Fitting a nanobody to a Paracoccus anti-sigma factor

How does a binder grip a surface where greasy side chains lie among charged and polar ones? It has to cover the hydrophobic patches while offering partners to the polar groups it cuts off from water. That is the problem posed by this largely helical site on the anti-sigma regulatory factor, a Ser/Thr protein kinase, from Paracoccus. All structures and binding outcomes here are computed, not measured.

The target sequence: MSLQQDMRPDLAEVDRIVPAMLATLSDALSEDRLSTVEICLAEALTNAVNHARASQTQSAIHITAQILADSVRIEIIDAGRQSPSDLYTDVTDLGDIDPMDENGRGIPLISQLADEVQFTPAEGRNRLCLSFNRGNGA

The starting nanobody: EVQLLESGGGEVQPGGSLRLSCAASGFTLSSYDLHWYRQAPGKQREWVSTISKWGSTTYAESVKGRFTISRDNAKNTLYLQMSSLRAEDTAVYYCARFDEEEPTLDVWGQGTLVTVKP

Structure prediction before any mutation:
């Protein structure tokens, strides 16, 4: 089963989209996993809005969710440019990332909470793919 | 001025419990994602737990089942209930607010020390 949503690149849209997506996913994930997805999705969409602000684009942010046998995959596409503060790029080992890096900037928890993270930056088309195990192998 | 202030730290025996508080002033807690971090001597600050503005909670694997994050919106205060404490939990604990506009963890408390002694 899949779900598609588009949103304006506006932080108020995050408050609309996140609860709506979780309501659709509620039967596919345990409550603990839903909480994890909620937080990751909110931070990922916030980053997508900020990518759009950096490029001053009004192009929609595209969200898809796929419910697979053992996981949920979420893809977020924005038309902005990569923010200098993004640390999604090819993150494979979170132990090397300092969440308190220079200038007091924080790092989104997506890389700590999602089971897999893949970010493909490109001008006008950043693609973030997140995977979440469904709580049990059934 | 926007501020977070932790309290409730202290010494405790292994297996004991503590409740940390984080009082917010200058903003409404329920409008933000809120976090607990900790820093053990000689280590990097590490994430402990998050409560979203919608009320969902998540925990680092090392504390799951032993720690509970909560908030009291009427008191504008964030809590971390810690139980089954271990020596490895010894650290300075910090609360932090996530600012969606940057995005970044833009407000931190001064920290409160938790020491788990044999």
């Amino acid at each position: 089963m899949s779900l598609q949503q588009d949103m304006r690149p506006d932080l108020a849209e995050v408050d609309r989209i996140v609860p709506a997506m979780l309501a659709t996913l509620s039967d596919a994930l345990s409550e603990d996993r839903l909480s994890t997805v909620e937080i990751c999705l909110a931070e990922a969409l916030t980053n997508a809005v900020n990518h759009a602000r950096a490029s001053q684009t009004q192009s929609a942010i595209h969200i898809t969710a796929q419910i697979l046998a053992d996981s949920v995959r979420i893809e977020i596409i924005d038309a902005g440019r990569q923010s200098p503060s993004d640390l999604y790029t090819d993150v494979t080992d979170l132990g090397d990332i300092d969440p308190m890096d220079e200038n007091g900037r924080g790092i989104p928890l997506i890389s700590q909470l999602a089971d897999e993270v893949q970010f493909t930056p490109a001008e006008g088309r950043n693609r973030l793919c997140l995977s979440f195990n469904r709580g049990n192998g059934a | 001025e926007v501020q977070l202030l932790e309290s409730g730290g202290g010494e405790v025996q292994p297996g004991g419990s503590l409740r940390l508080s984080c009082a917010a002033s200058g903003f409404t807690l329920s409008s933000y994602d809120l976090h607990w971090y900790r820093q053990a001597p000689g280590k990097q600050r590490e994430w402990v737990s998050t409560i979203s503005k919608w009320g969902s909670t998540t925990y680092a694997e090392s504390v799951k089942g032993r720690f509970t994050i909560s908030r009291d919106n009427a008191k504008n205060t964030l809590y971390l209930q810690m139980s089954s404490l271990r020596a490895e939990d010894t650290a300075v604990y910090y609360c932090a607010r996530f600012d969606e506009e940057e995005p970044t963890l833009d407000v931190w408390g001064q920290g409160t020390l938790v020491t788990v002694k044999p």

Residues are numbered sequentially along each chain, not by an antibody scheme. Each round makes a substitution in the best design so far and is judged against that design.

Round 1. What does T58N do in the nanobody's CDR2?

Prediction: The variant comes out ahead, and N58 is kept. Threonine rests against target I39 and L113, whereas asparagine hydrogen bonds to target T36 and the backbone of S35. Its amide seems to suit this polar stretch of helix.

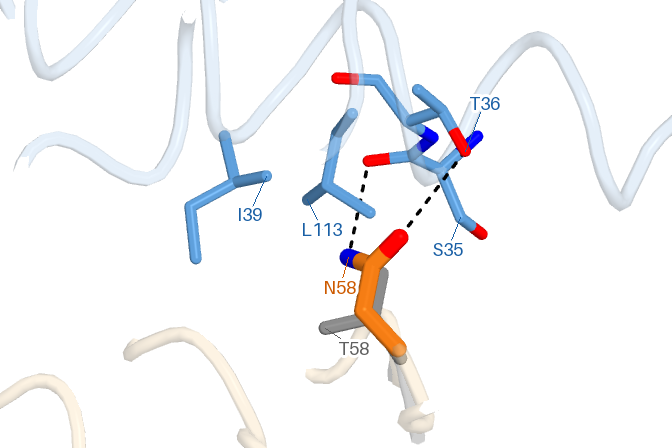
T58N, with the old side chain in gray, the new in orange, and target S35, T36, I39 and L113 in blue. Throughout, dashed lines are the polar contacts of just the one model drawn; the text goes by what most predictions agree on, which may be fewer bonds.

Round 2. How does W54K, also in CDR2, fare?

Prediction: It falls far behind, so W54 stays. Tryptophan spreads across target D15, V18, P19, E38 and A42, while the lysine variant cannot be placed reliably on the target. Even with acids nearby, a flexible cation is probably a poor replacement for that broad ring.

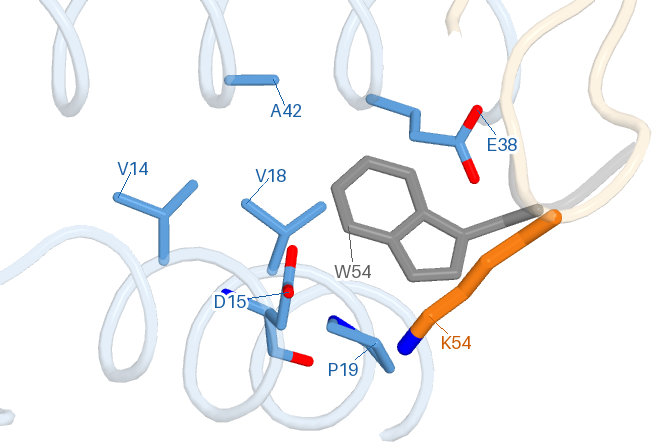
W54K laid onto the earlier design's pose, with target V14, D15, V18, P19, E38 and A42.

Round 3. What follows from S56G in the same loop?

Prediction: This design is expected to bind better, and G56 carries forward. Serine touches target S35 and hydrogen bonds to E38. Glycine bonds to E38 through its backbone, although binder Y37 and W47 lose contact with target I107 and L94, respectively. Having no side chain may let the loop settle more comfortably against the helix.

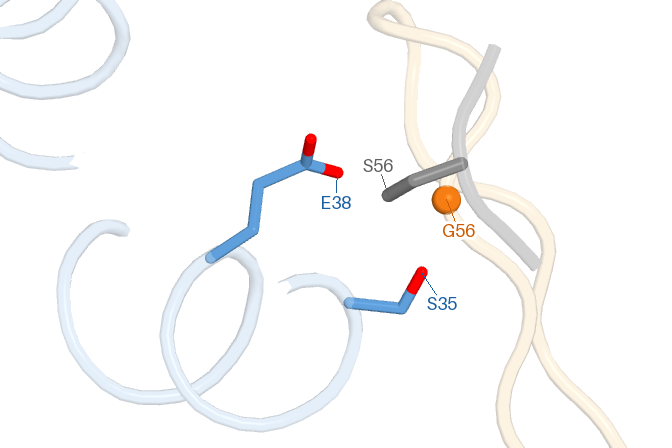
S56G beside target S35 and E38.

Round 4. In CDR3, what is the effect of L105V?

Prediction: Valine comes out far behind and is dropped. Leucine lies against target G106 and shares a backbone hydrogen bond with G104, but valine holds no lasting contact. The pose shifts: binder P103 meets target E43, while binder T104 loses its hydrogen bonds to the backbone of target N103 and G104. Branching so near the main chain may disturb how the two loops meet.

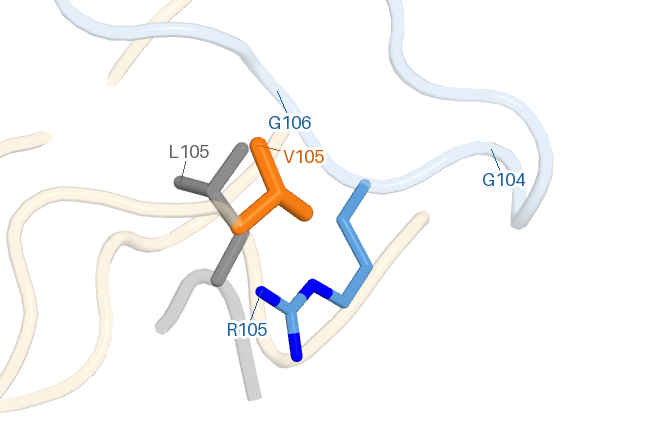
L105V with target G104, R105 and G106.

Round 5. What about D33Y in CDR1?

Prediction: Modelled binding is much worse, and D33 remains. Aspartate only grazes target I39, yet with tyrosine no convincing complex emerges. A light contact need not mean spare room, and the ring may be too large here.

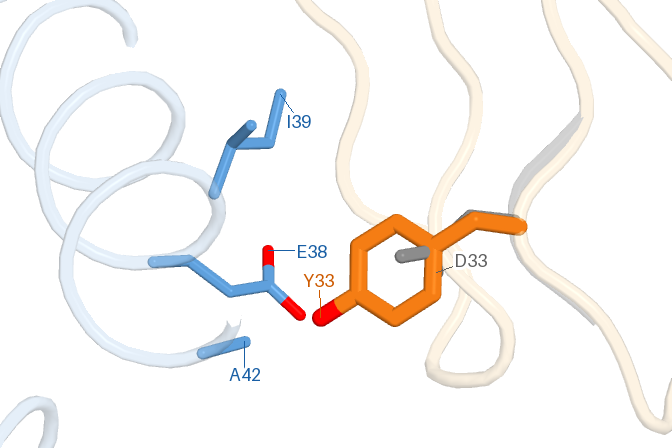
D33Y near target E38, I39 and A42.

Round 6. How does CDR3 respond to E101I?

Prediction: The variant trails by a wide margin, so E101 is retained. Glutamate leans on target L11 and forms a salt bridge with target R53. The isoleucine variant has no dependable pose, which suggests that a hydrophobic side chain cannot make up for the lost charge pair.

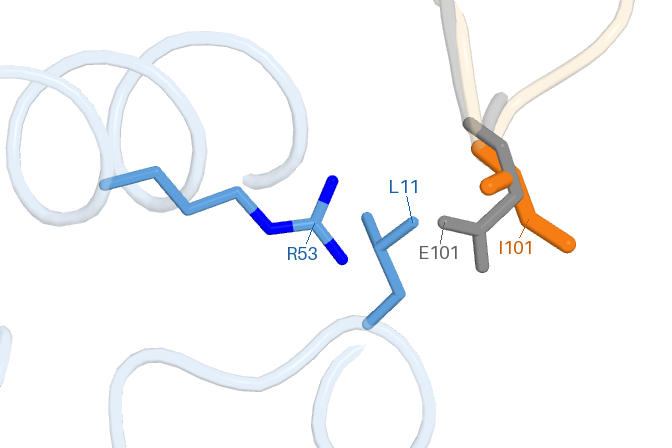
E101I laid onto the earlier design's pose, with target L11 and R53.

Round 7. Does K53R in the binder's CDR2 make a difference?

Prediction: Arginine comes out ahead and joins the design. Both residues form a salt bridge with target D15, and binder T104 loses a hydrogen bond to the backbone of target N103, so the contacts do not explain the gain. Arginine's flat guanidinium group may simply pair better with the carboxylate.

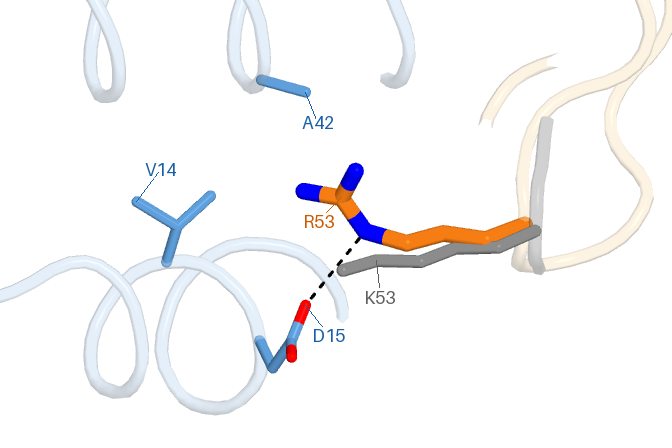
K53R with target V14, D15 and A42.

Round 8. Back in CDR3, what comes of L105S?

Prediction: Computed binding improves, and S105 is adopted. By now leucine has no persistent contact with the target, and serine makes none either. The pose shifts, however: binder Y37 and F98 settle against target R105, with Y37 also hydrogen bonding to its backbone. Binder T50 leaves target L109, and binder E100 is no longer near the like charge of target D15. The benefit is probably indirect, arising from this rearrangement.

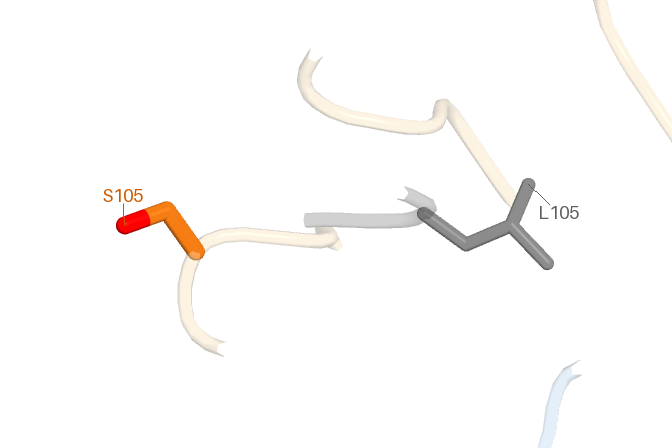
L105S, with the old binder laid onto the new pose.

Round 9. Where does E100A in CDR3 leave the design?

Prediction: The two are about level, and E100 stays. Alanine gives up contact with target T46 but still touches L11 and keeps the backbone hydrogen bond to N50. The acid group therefore seems to add little, unlike that of its neighbour, binder E101.

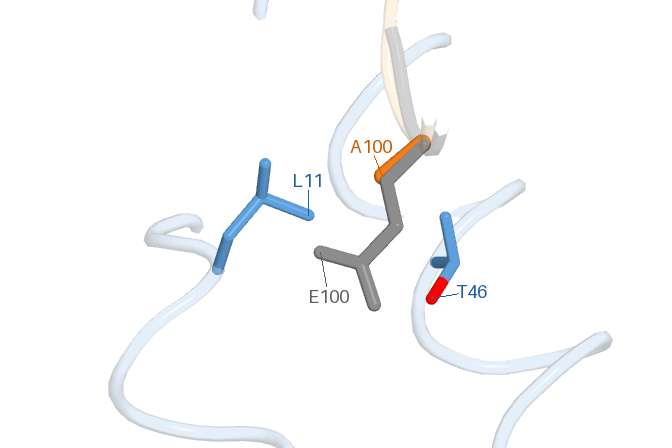
E100A beside target L11 and T46.

Round 10. What happens with F98L, earlier in that loop?

Prediction: Leucine is expected to bind far worse, so F98 is kept. Phenylalanine lies against target R105, whereas the variant finds no trustworthy placement. An aromatic face can attract arginine's positive charge, an interaction that leucine cannot offer and that may matter here.

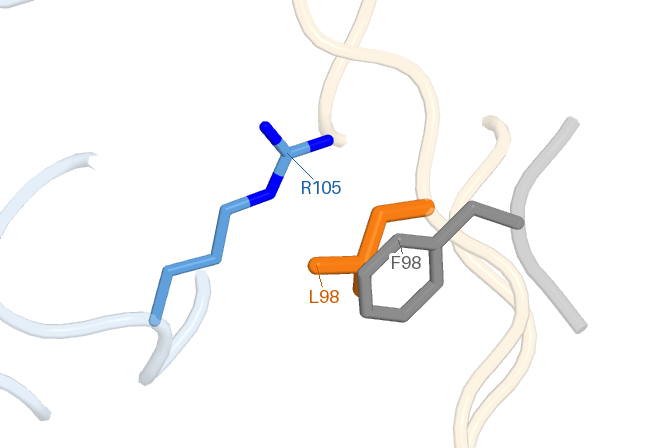
F98L with target R105.

Round 11. How does R53S in the binder's CDR2 turn out?

Prediction: It lands far behind, and arginine stays. The salt bridge to target D15 loses its positive partner, and the pose becomes uncertain. Since lysine and arginine both make that bridge, the position appears to need reach and positive charge.

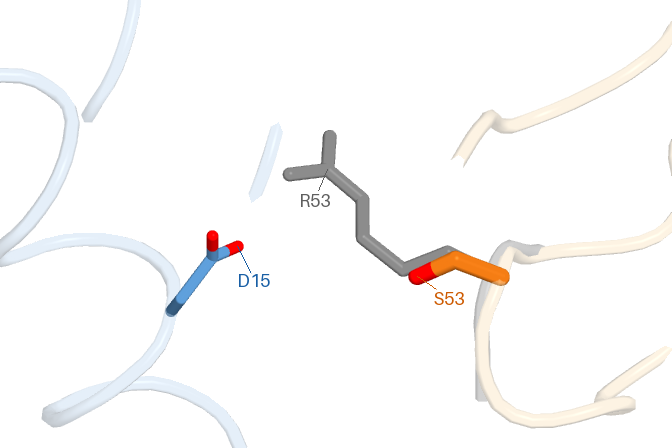
Binder R53S laid onto the earlier design's pose, with target D15.

Round 12. What does N58L bring to CDR2?

Prediction: Modelled binding drops sharply, leaving N58 in place. Asparagine hydrogen bonds to target T36 and the S35 backbone, and now touches L113. Leucine touches all three, plus I39, but makes neither bond. Elsewhere, binder S52 gains packing against target E38 and binder D33 loses target I39. Together with round 1, this suggests that the hydrogen bonds are worth more than extra packing.

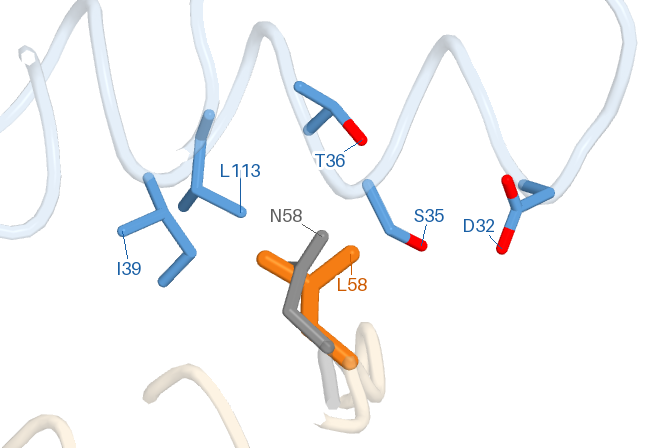
N58L among target D32, S35, T36, I39 and L113.

Round 13. How does G56A compare in the same loop?

Prediction: Alanine comes out far behind and is set aside. Glycine just brushes target S35 and E38, while alanine presses on both. Binder N58 gains contact with target I39 but loses its bond to the S35 backbone, and binder D33 parts from I39. Even a methyl group may be enough to nudge the loop out of position.

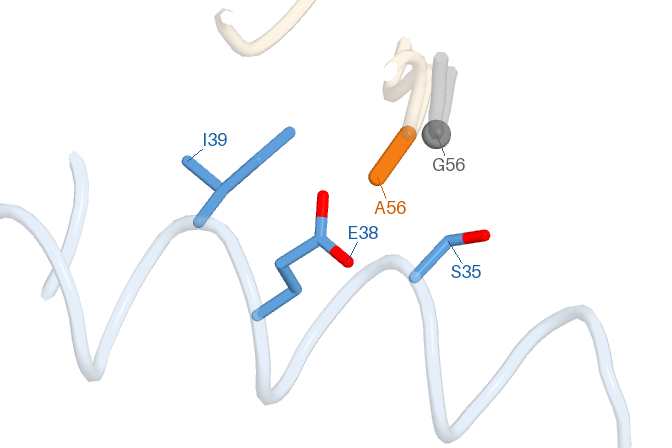
G56A with target S35, E38 and I39.

Round 14. What of G56D at that position?

Prediction: It is expected to bind much worse, so G56 remains. Where glycine skims target S35 and E38, aspartate yields no credible pose. Crowding would fit glycine's lead over serine and alanine, and repulsion from E38 may add to it.

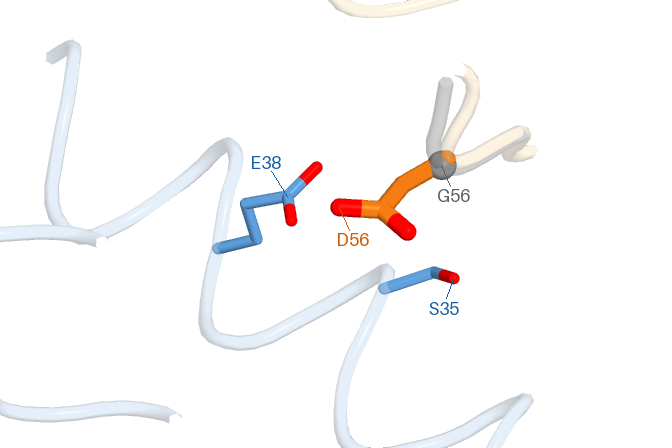
G56D laid onto the earlier design's pose, with target S35 and E38.

Round 15. What does D33W do in CDR1?

Prediction: The variant falls a long way behind, and D33 is retained. Aspartate now rests on target I39. Tryptophan reaches target E38, I39 and A42, and binder W54 gains contact with target D15. These added contacts do not explain the loss, though the similar outcome with tyrosine suggests that bulky rings fit poorly or that the acid itself is useful.

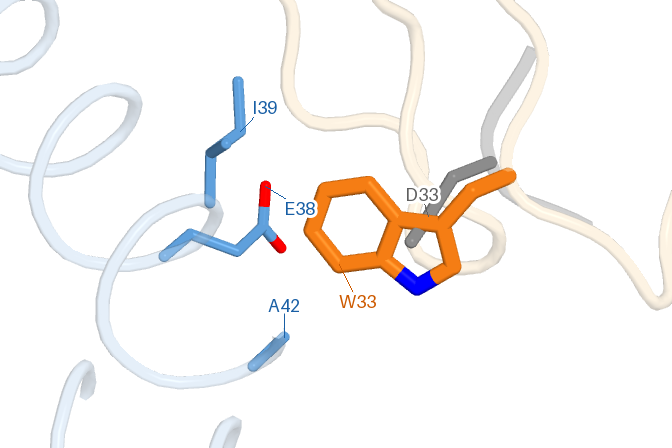
D33W against target E38, I39 and A42.

The best design overall carries K53R/S56G/T58N/L105S and is predicted to bind far better than the start, with a confidently modelled interface.

Its sequence: EVQLLESGGGEVQPGGSLRLSCAASGFTLSSYDLHWYRQAPGKQREWVSTISRWGGTNYAESVKGRFTISRDNAKNTLYLQMSSLRAEDTAVYYCARFDEEEPTSDVWGQGTLVTVKP

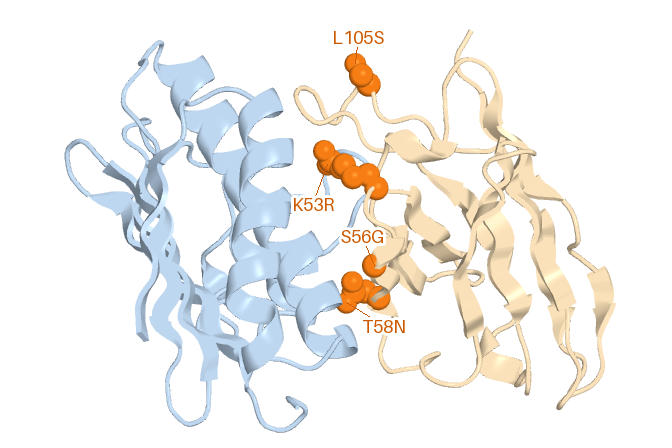
The final complex, with the target in pale blue, the binder in pale orange, and the side chains that differ from the start as orange spheres.

What, then, does this target want? In CDR2, the predictions favor a long cation at binder position 53 for target D15, with arginine ahead of lysine, and tryptophan at 54 over target V18, P19, E38 and A42. They prefer glycine at 56, and asparagine at 58 to hydrogen bond with target S35 and T36. Framework W47, never varied, covers target L109 and L113.

In CDR3, they favor an aromatic ring at 98 against target R105 and an acid at 101 facing target R53. Binder Y37, D99, P103 and D106 also gather around R105, the last through a salt bridge. Position 100 tolerates alanine, while serine does best of the residues tried at 105, apparently through its effect on the pose.

The predictions argue against large rings at binder position 33, side chains at 56, leucine at 58 and valine at 105, and against giving up the charges at 53 and 101 or the rings at 54 and 98. On this surface, they reward well-matched chemistry more than added contact.